The target is a bacterial protein containing a HicB-like antitoxin domain, of the kind found in toxin-antitoxin systems. The sequence used here may represent a single domain of it.

Target sequence: MRSPSVPQYTVGMTFRVVLEHDSETGDYSAVCPELPGCASAGETEEEARANIREAIELYLAPGEIDVPENAKLFEVTVG

Starting minibinder, 81 residues: QSLEELELIGFREARLVARDKEPRSAVIKRDPVDGRLYFTLAYEDDGRRREISIPLEEILSYRGSPPEAFRTLIREYLRRQ

Computed backbone of the complex, before any changes:
């Protein structure tokens, strides 16, 4: 049996972003529909692209985890 | 009044009222421990990355429009830092 070559655990995730010009504010909005509540804006398209990247990273950042005394914590890498 | 519309309002207000702290990003997401939705703003203060988190229910219960609520509460939470 032969195991396939597996990249190190640096494989990134890819998200789809809807970018549009917001006529009401005059800037650009970027929304990540796969992550509810994850959106950003910028005065230019380039700025909005950078800002939504940071928002996605903030959205996915690990939070504090409360591990009860009778429970175990372990990590899983997917993708 | 989607979460994304509220988040955009909050981030835009943060950029206006806290320009000196260079707001970097904001999201609205649910805290897995208490189950509540929070508006979390990441910004820089004296070169250090910092965050504030405001319960969304506090924003929605505030007197005034969402932009006014975000403006006031962002200022208040930043002052507490």
């Amino acid at each position: 049996m032969r195991s396939p070559s597996v990249p190190q655990y640096t494989v990134g995730m890819t998200f789809r972003v809807v970018l549009e010009h917001d006529s009401e504010t005059g800037d650009y909005s970027a929304v990540c529909p796969e992550l509810p509540g994850c959106a950003s804006a910028g005065e230019t398209e380039e700025e909005a692209r950078a800002n939504i990247r940071e928002a996605i990273e903030l959205y996915l950042a690990p939070g504090e985890i409360d591990v009860p005394e009778n429970a175990k914590l372990f990590e899983v890498t997917v993708g | 009044q989607s979460l994304e519309e509220l988040e955009l309002i909050g981030f835009r207000e943060a950029r206006l009222v806290a320009r000196d702290k260079e707001p970097r990003s904001a999201v609205i997401k649910r805290d897995p421990v208490d189950g509540r939705l929070y508006f979390t703003l990441a910004y820089e203060d004296d070169g250090r990355r910092r965050e504030i988190s405001i319960p969304l229910e506090e924003i929605l219960s505030y007197r005034g429009s969402p932009p006014e609520a975000f403006r006031t509460l962002i200022r208040e939470y930043l002052r507490r830092q």

The site on the target had three parts. A loop and neighboring strands presented mostly small residues, including Ser29, Val31, Gly37, Ala39 and Ser40. An acidic patch lay at Asp22 and Asp27, and a helix displayed Glu47, Glu54, Ala55, Leu58 and Tyr59. The starting binder laid its first helix across the small residues and the acidic patch, while its first two strands met the target's helix.

All structures and binding outcomes here were computed predictions, not experimental measurements. Each variant was made from the best design so far, the incumbent, and compared with it.

E4W, in the binder's first helix, ranked far worse than the starting design. Glu4 had rested against the target's Val31, Gly37 and Ala39 and hydrogen-bonded to the Gly37 backbone. With tryptophan there, the binder could not be placed reliably. The indole was probably too bulky for a position so close to the target's main chain.

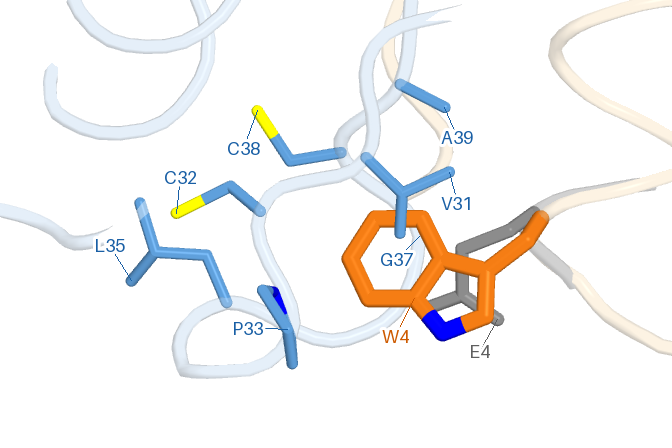
E4W laid onto the earlier design's pose near target Val31, Gly37 and Ala39, with the old side chain gray, the new one orange and target residues blue. Dashes in these pictures mark polar contacts in a single prediction; the discussion ignores those that don't recur across predictions.

A42P, in the second strand, was disfavored by the calculation. The binder's Ala42 had set its methyl group against target Leu58, and the variant gave no dependable binding geometry. Proline lacks a backbone NH and restricts the chain, so it may have disturbed the sheet supporting this contact.

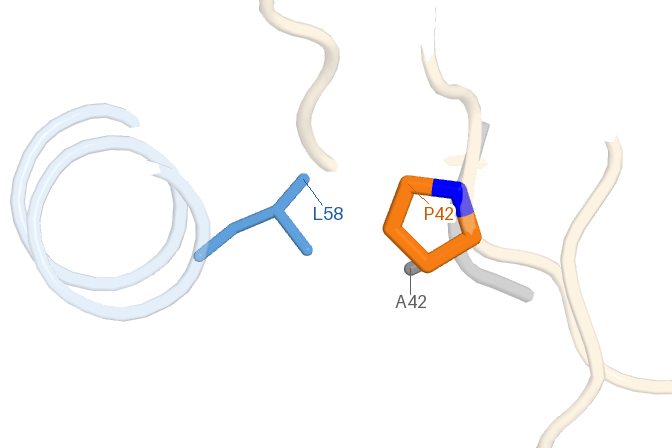
A42P beside target Leu58.

T40M, on the same strand, underperformed in silico. The binder's Thr40 had also leaned on target Leu58. Methionine is more hydrophobic, but it is longer and lacks the beta branching that suits a strand. Either difference could have mattered, although the modelled complex was too uncertain to tell.

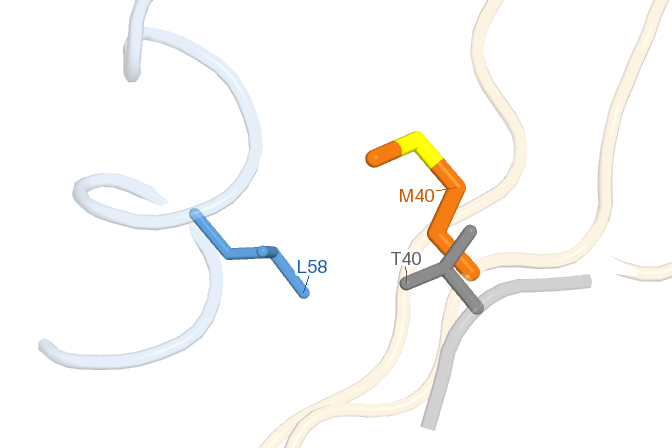
T40M with target Leu58.

E4D ranked better and became the incumbent. The binder's Asp4 kept the contact with target Val31 and the hydrogen bond to the Gly37 backbone, while giving up Ala39. Nearby, the binder's Glu7 gained a contact with target Gly37. Taken with the tryptophan result, this suggested that a shorter side chain let the helix settle more comfortably against the loop.

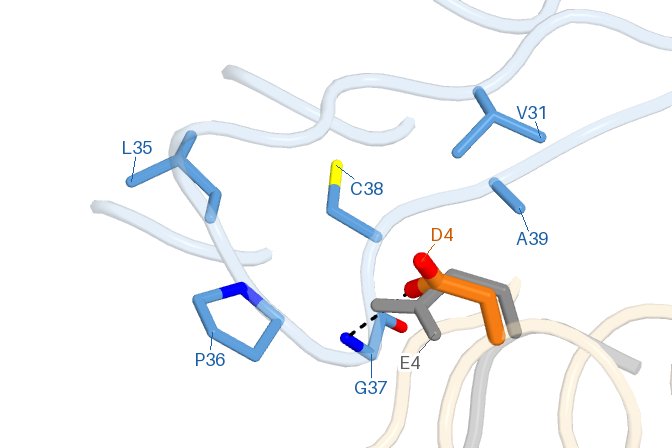
E4D among target Val31, Gly37 and Ala39.

Combining L8Q in the first helix with K29W in the first strand was strongly disfavored. The binder's Leu8 had covered target Ser29, Ala39 and Ser40, and its Lys29 had hydrogen-bonded to the backbone of target Leu58, Tyr59 and Ala61. No convincing arrangement emerged for the variant. One substitution made a hydrophobic contact polar and the other removed an amine suited to backbone carbonyls, so either could have been responsible.

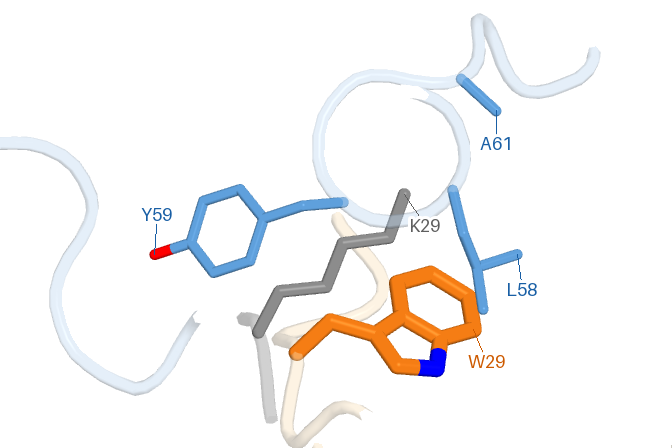
K29W near target Leu58, Tyr59 and Ala61.

The pair E7V and K29E ranked worse than the incumbent. The binder adopted a different pose, in which its Val7 met target Ala39, Ser40 and Ala41, whereas Glu7 had met Gly37 and Ala39. The binder's Glu29 touched target Leu58 but made none of the lysine's hydrogen bonds. That loss was a plausible cost, though this variant alone could not separate the two substitutions.

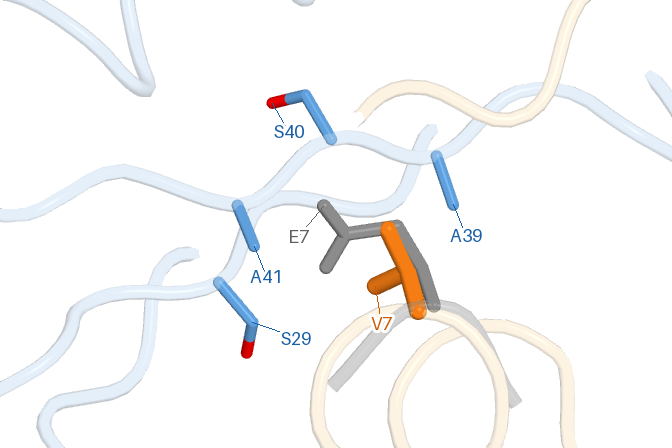
E7V with the old binder laid onto the new pose, near target Ala39, Ser40 and Ala41.

L3F together with S25N was expected to hurt considerably. Leu3, near the start of the binder's first helix, had touched target Pro36, while Ser25 in its first strand had sat against target Glu54 and Ala55. Both replacements added bulk and may have crowded the interface, but the prediction offered no trustworthy placement from which to judge.

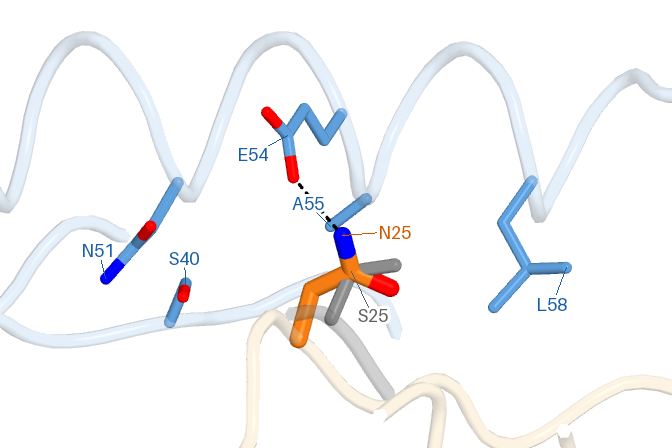
S25N near target Asn51, Glu54, Ala55 and Leu58.

F11T, in the first helix, underperformed by a wide margin in silico. The binder's Phe11 had lain against target Ser40 and Ala41, and without it the docking became uncertain. Threonine probably could not fill the space left by the ring, and it is also a relatively poor helix former.

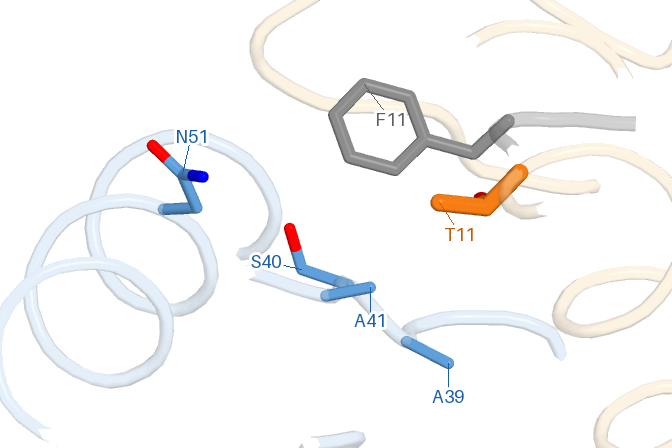
F11T with target Ala39, Ser40, Ala41 and Asn51.

E7V on its own was favored by the calculation and was carried forward with E4D. The binder's Val7 touched the same target residues as the glutamate had, Gly37 and Ala39, so the gain seemed to lie in the character of the contact. A compact hydrophobic group can cover such a surface without the cost of desolvating a charge. The result also pointed to K29E as the liability in the earlier pairing.

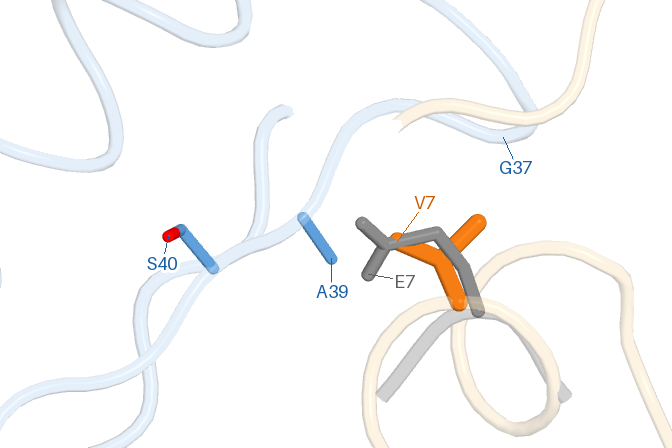
E7V beside target Gly37, Ala39 and Ser40.

S25N paired with E51N, a third-strand substitution, ranked far worse. Local contacts scarcely changed: the binder's Asn25 still met target Glu54 and Ala55, and its residue 51 still only grazed target Leu58. Farther away, the binder's Arg12 lost its salt bridge to target Asp22 and its contact with Ala41. A larger residue at position 25 might have shifted the binder, but neither substitution was tested alone.

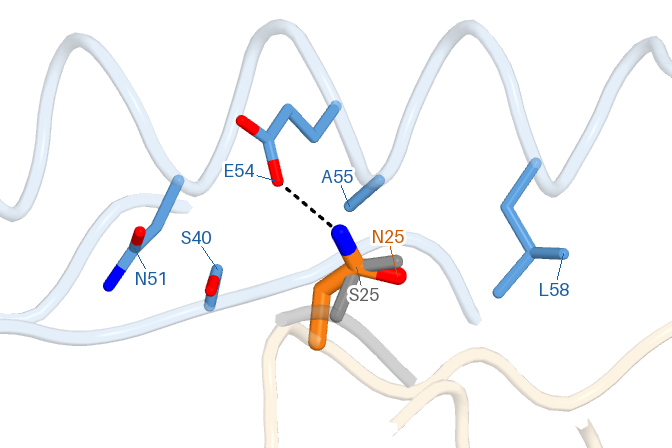
S25N with target Glu54, Ala55 and Leu58.

R12K combined with R24Q was disfavored by the calculation. In the binder's first helix, Arg12 had formed salt bridges with target Asp22 and Asp27 and touched Thr25 and Ala41, whereas lysine merely brushed Thr25. In the first strand, replacing Arg24 removed a salt bridge to target Glu54, leaving only glancing contact with Asn51 and Glu54. Lysine apparently could not span the two aspartates as the broad guanidinium group had, though the penalty could have come from either position.

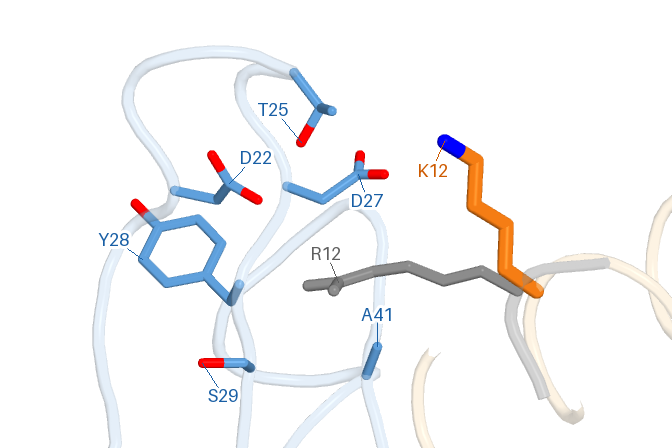
R12K near target Asp22, Thr25, Asp27 and Ala41.

L8W was expected to hurt severely. The binder's Leu8 had fitted over target Ser29, Ala39 and Ser40, and the tryptophan variant had no well-defined bound position. Those small residues let the helix approach closely, which likely left too little room for a rigid double ring.

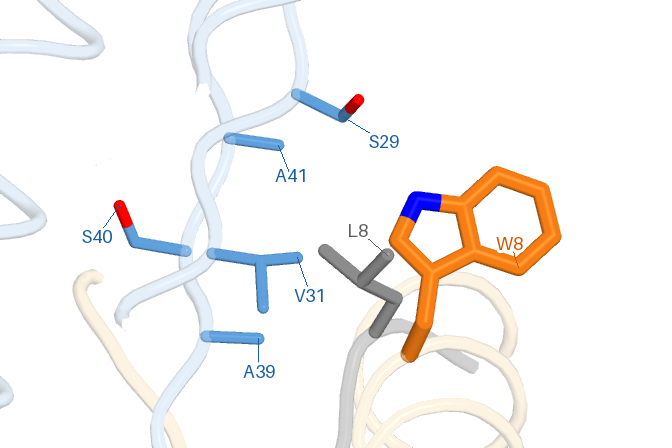
L8W among target Ser29, Val31, Ala39 and Ser40.

R24Q with S25A outperformed the incumbent in silico, and both substitutions were kept. The binder's Ala25 retained the contacts with target Glu54 and Ala55 and added Leu58. Its Gln24 gave up the salt bridge to target Glu54, but Arg49 in the binder's third strand now paired with that glutamate. Removing the serine hydroxyl may have allowed a closer nonpolar fit while the other arginine took over the charge pairing, although the benefit could be assigned only to the pair.

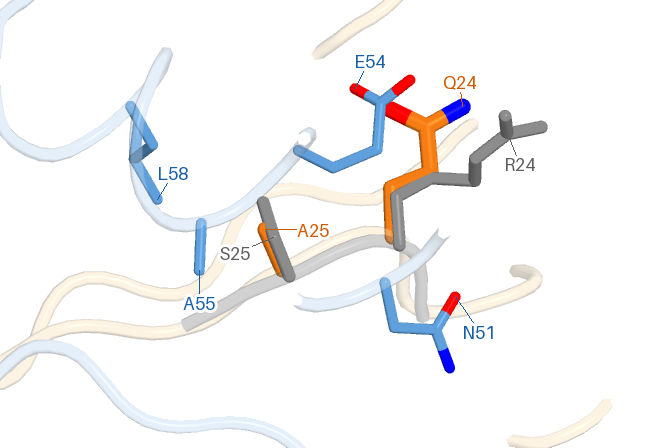
S25A and R24Q beside target Asn51, Glu54, Ala55 and Leu58.

K29E alone ranked far below the new incumbent. The binder's Glu29 still touched target Tyr59, but the hydrogen bonds to the backbone of Leu58, Tyr59 and Ala61 were gone. These target residues lie at and just beyond the C-terminal end of a helix, where exposed carbonyls welcome a positively charged donor. A carboxylate cannot donate to them and was probably repelled.

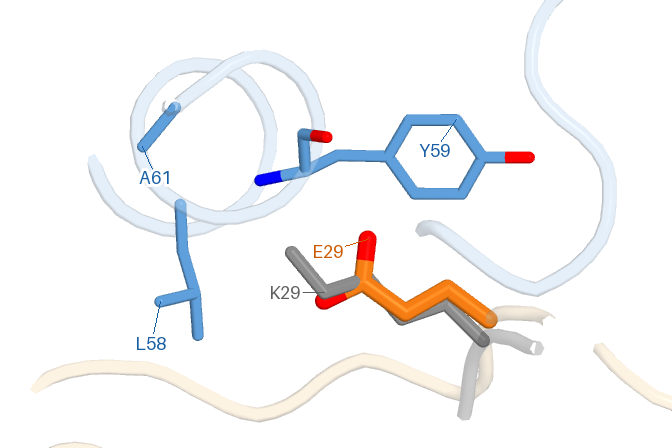
K29E with target Leu58, Tyr59 and Ala61.

V7L was heavily disfavored by the calculation. The binder's Leu7 reached target Cys38 as well as Gly37 and Ala39. Elsewhere, however, the binder's Arg12 lost its salt bridge to target Asp22, and its Ala25 and Ala42 both lost contact with target Leu58. The longer hydrophobic side chain seemed to gain a local contact by unseating other parts of the interface.

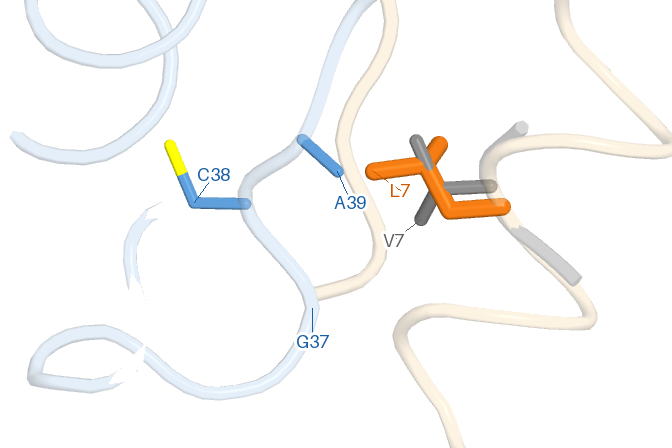
V7L beside target Gly37, Cys38 and Ala39.

A variant carrying A25L and E51R greatly underperformed in silico. The binder's Leu25 kept target Glu54 and Ala55 but lost Leu58, which the binder's Arg51 now touched. Contacts along the binder's first helix also rearranged: Leu3 gained target Pro36, Phe11 gained target Ser40, Leu8 exchanged target Ser29 and Ser40 for Val31, and Arg12 lost its bridge to target Asp22. The pattern was consistent with bulk at position 25 displacing the binder, though a role for Arg51 could not be excluded.

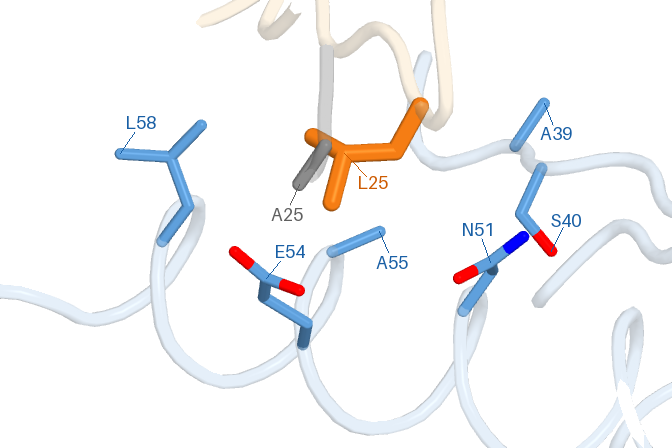
A25L near target Asn51, Glu54, Ala55 and Leu58.

I28V with K29E, adjacent substitutions in the first strand, ranked worse. The binder's Val28 preserved the main-chain hydrogen bond to target Gly37, while its Glu29 again lost the bonds to the end of the target's helix. The penalty was milder than for K29E alone, so valine may have offset part of it, but the contacts did not show how.

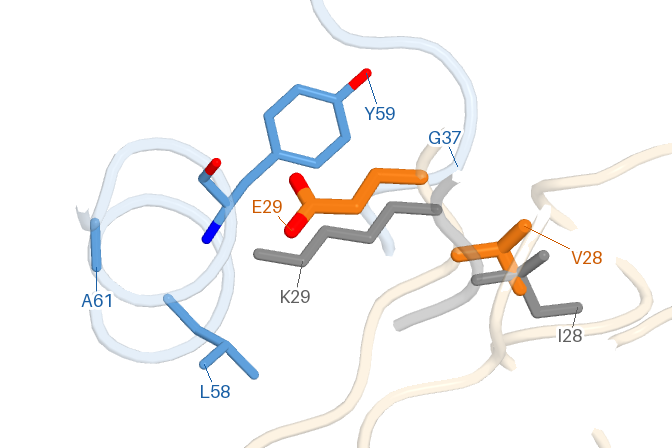
K29E and I28V with target Gly37, Leu58, Tyr59 and Ala61.

Q24Y left the ranking essentially unchanged, and the incumbent stayed. The binder's Gln24 had only skimmed target Asn51 and Glu54. Tyrosine lay more fully against Glu54, and the binder's Phe11 gained a contact with target Ala41. The added packing brought no clear benefit, suggesting that position 24 sat at a tolerant edge of the interface.

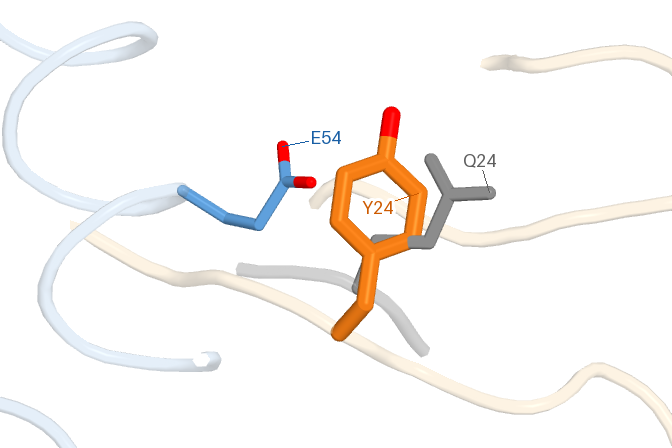
Q24Y beside target Glu54.

The best design overall carried E4D, E7V, R24Q and S25A. It ranked far better than the starting design, and its interface was predicted with confidence.

Final sequence: QSLDELVLIGFREARLVARDKEPQAAVIKRDPVDGRLYFTLAYEDDGRRREISIPLEEILSYRGSPPEAFRTLIREYLRRQ

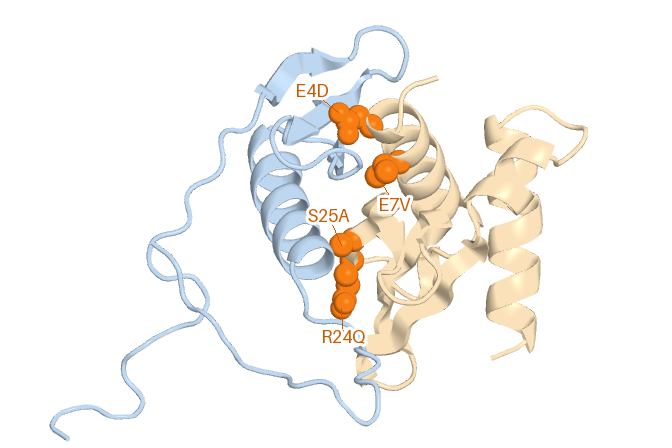
The whole final complex, with the target pale blue, the binder pale orange and the side chains that differ from the start shown as orange spheres.

Along the binder's first helix, the predictions favored side chains closely matched in size to the target's small residues. Binder position 4 preferred a short aspartate hydrogen-bonded to target Gly37, and position 7 preferred valine over both glutamate and leucine. The favored design kept leucine at position 8, over target Ser29, Ala39 and Ser40, and phenylalanine at position 11, which lay against target Asn51 in the final model. It also answered the target's acidic residues with arginines: binder Arg12 paired with Asp22 and Asp27, Arg15 with Glu47, and Arg49 with Glu54, although the latter two arginines were never varied.

On the binder's sheet, the predictions favored a compact surface against target Ala55 and Leu58, formed by Ala25, Val27, Thr40 and Ala42. Binder Ile28 supplied a main-chain hydrogen bond to target Gly37, and the untested loop residue Val33 touched target Glu64 and Asp66. The clearest polar preference was for a positive donor, the binder's Lys29, at the end of the target's helix, while binder position 24 allowed more freedom.

The calculations argued against tryptophan at binder positions 4 and 8, leucine at 7, threonine at 11, an acid at 29, methionine at 40 and proline at 42. Larger residues at 25 and lysine at 12 were also disfavored, though they were tried only in combination with other substitutions. Overall, the predictions favored a close fit that kept the target's aspartate pair, its Gly37 loop and its helix engaged together, over added bulk that gained one contact at the expense of others.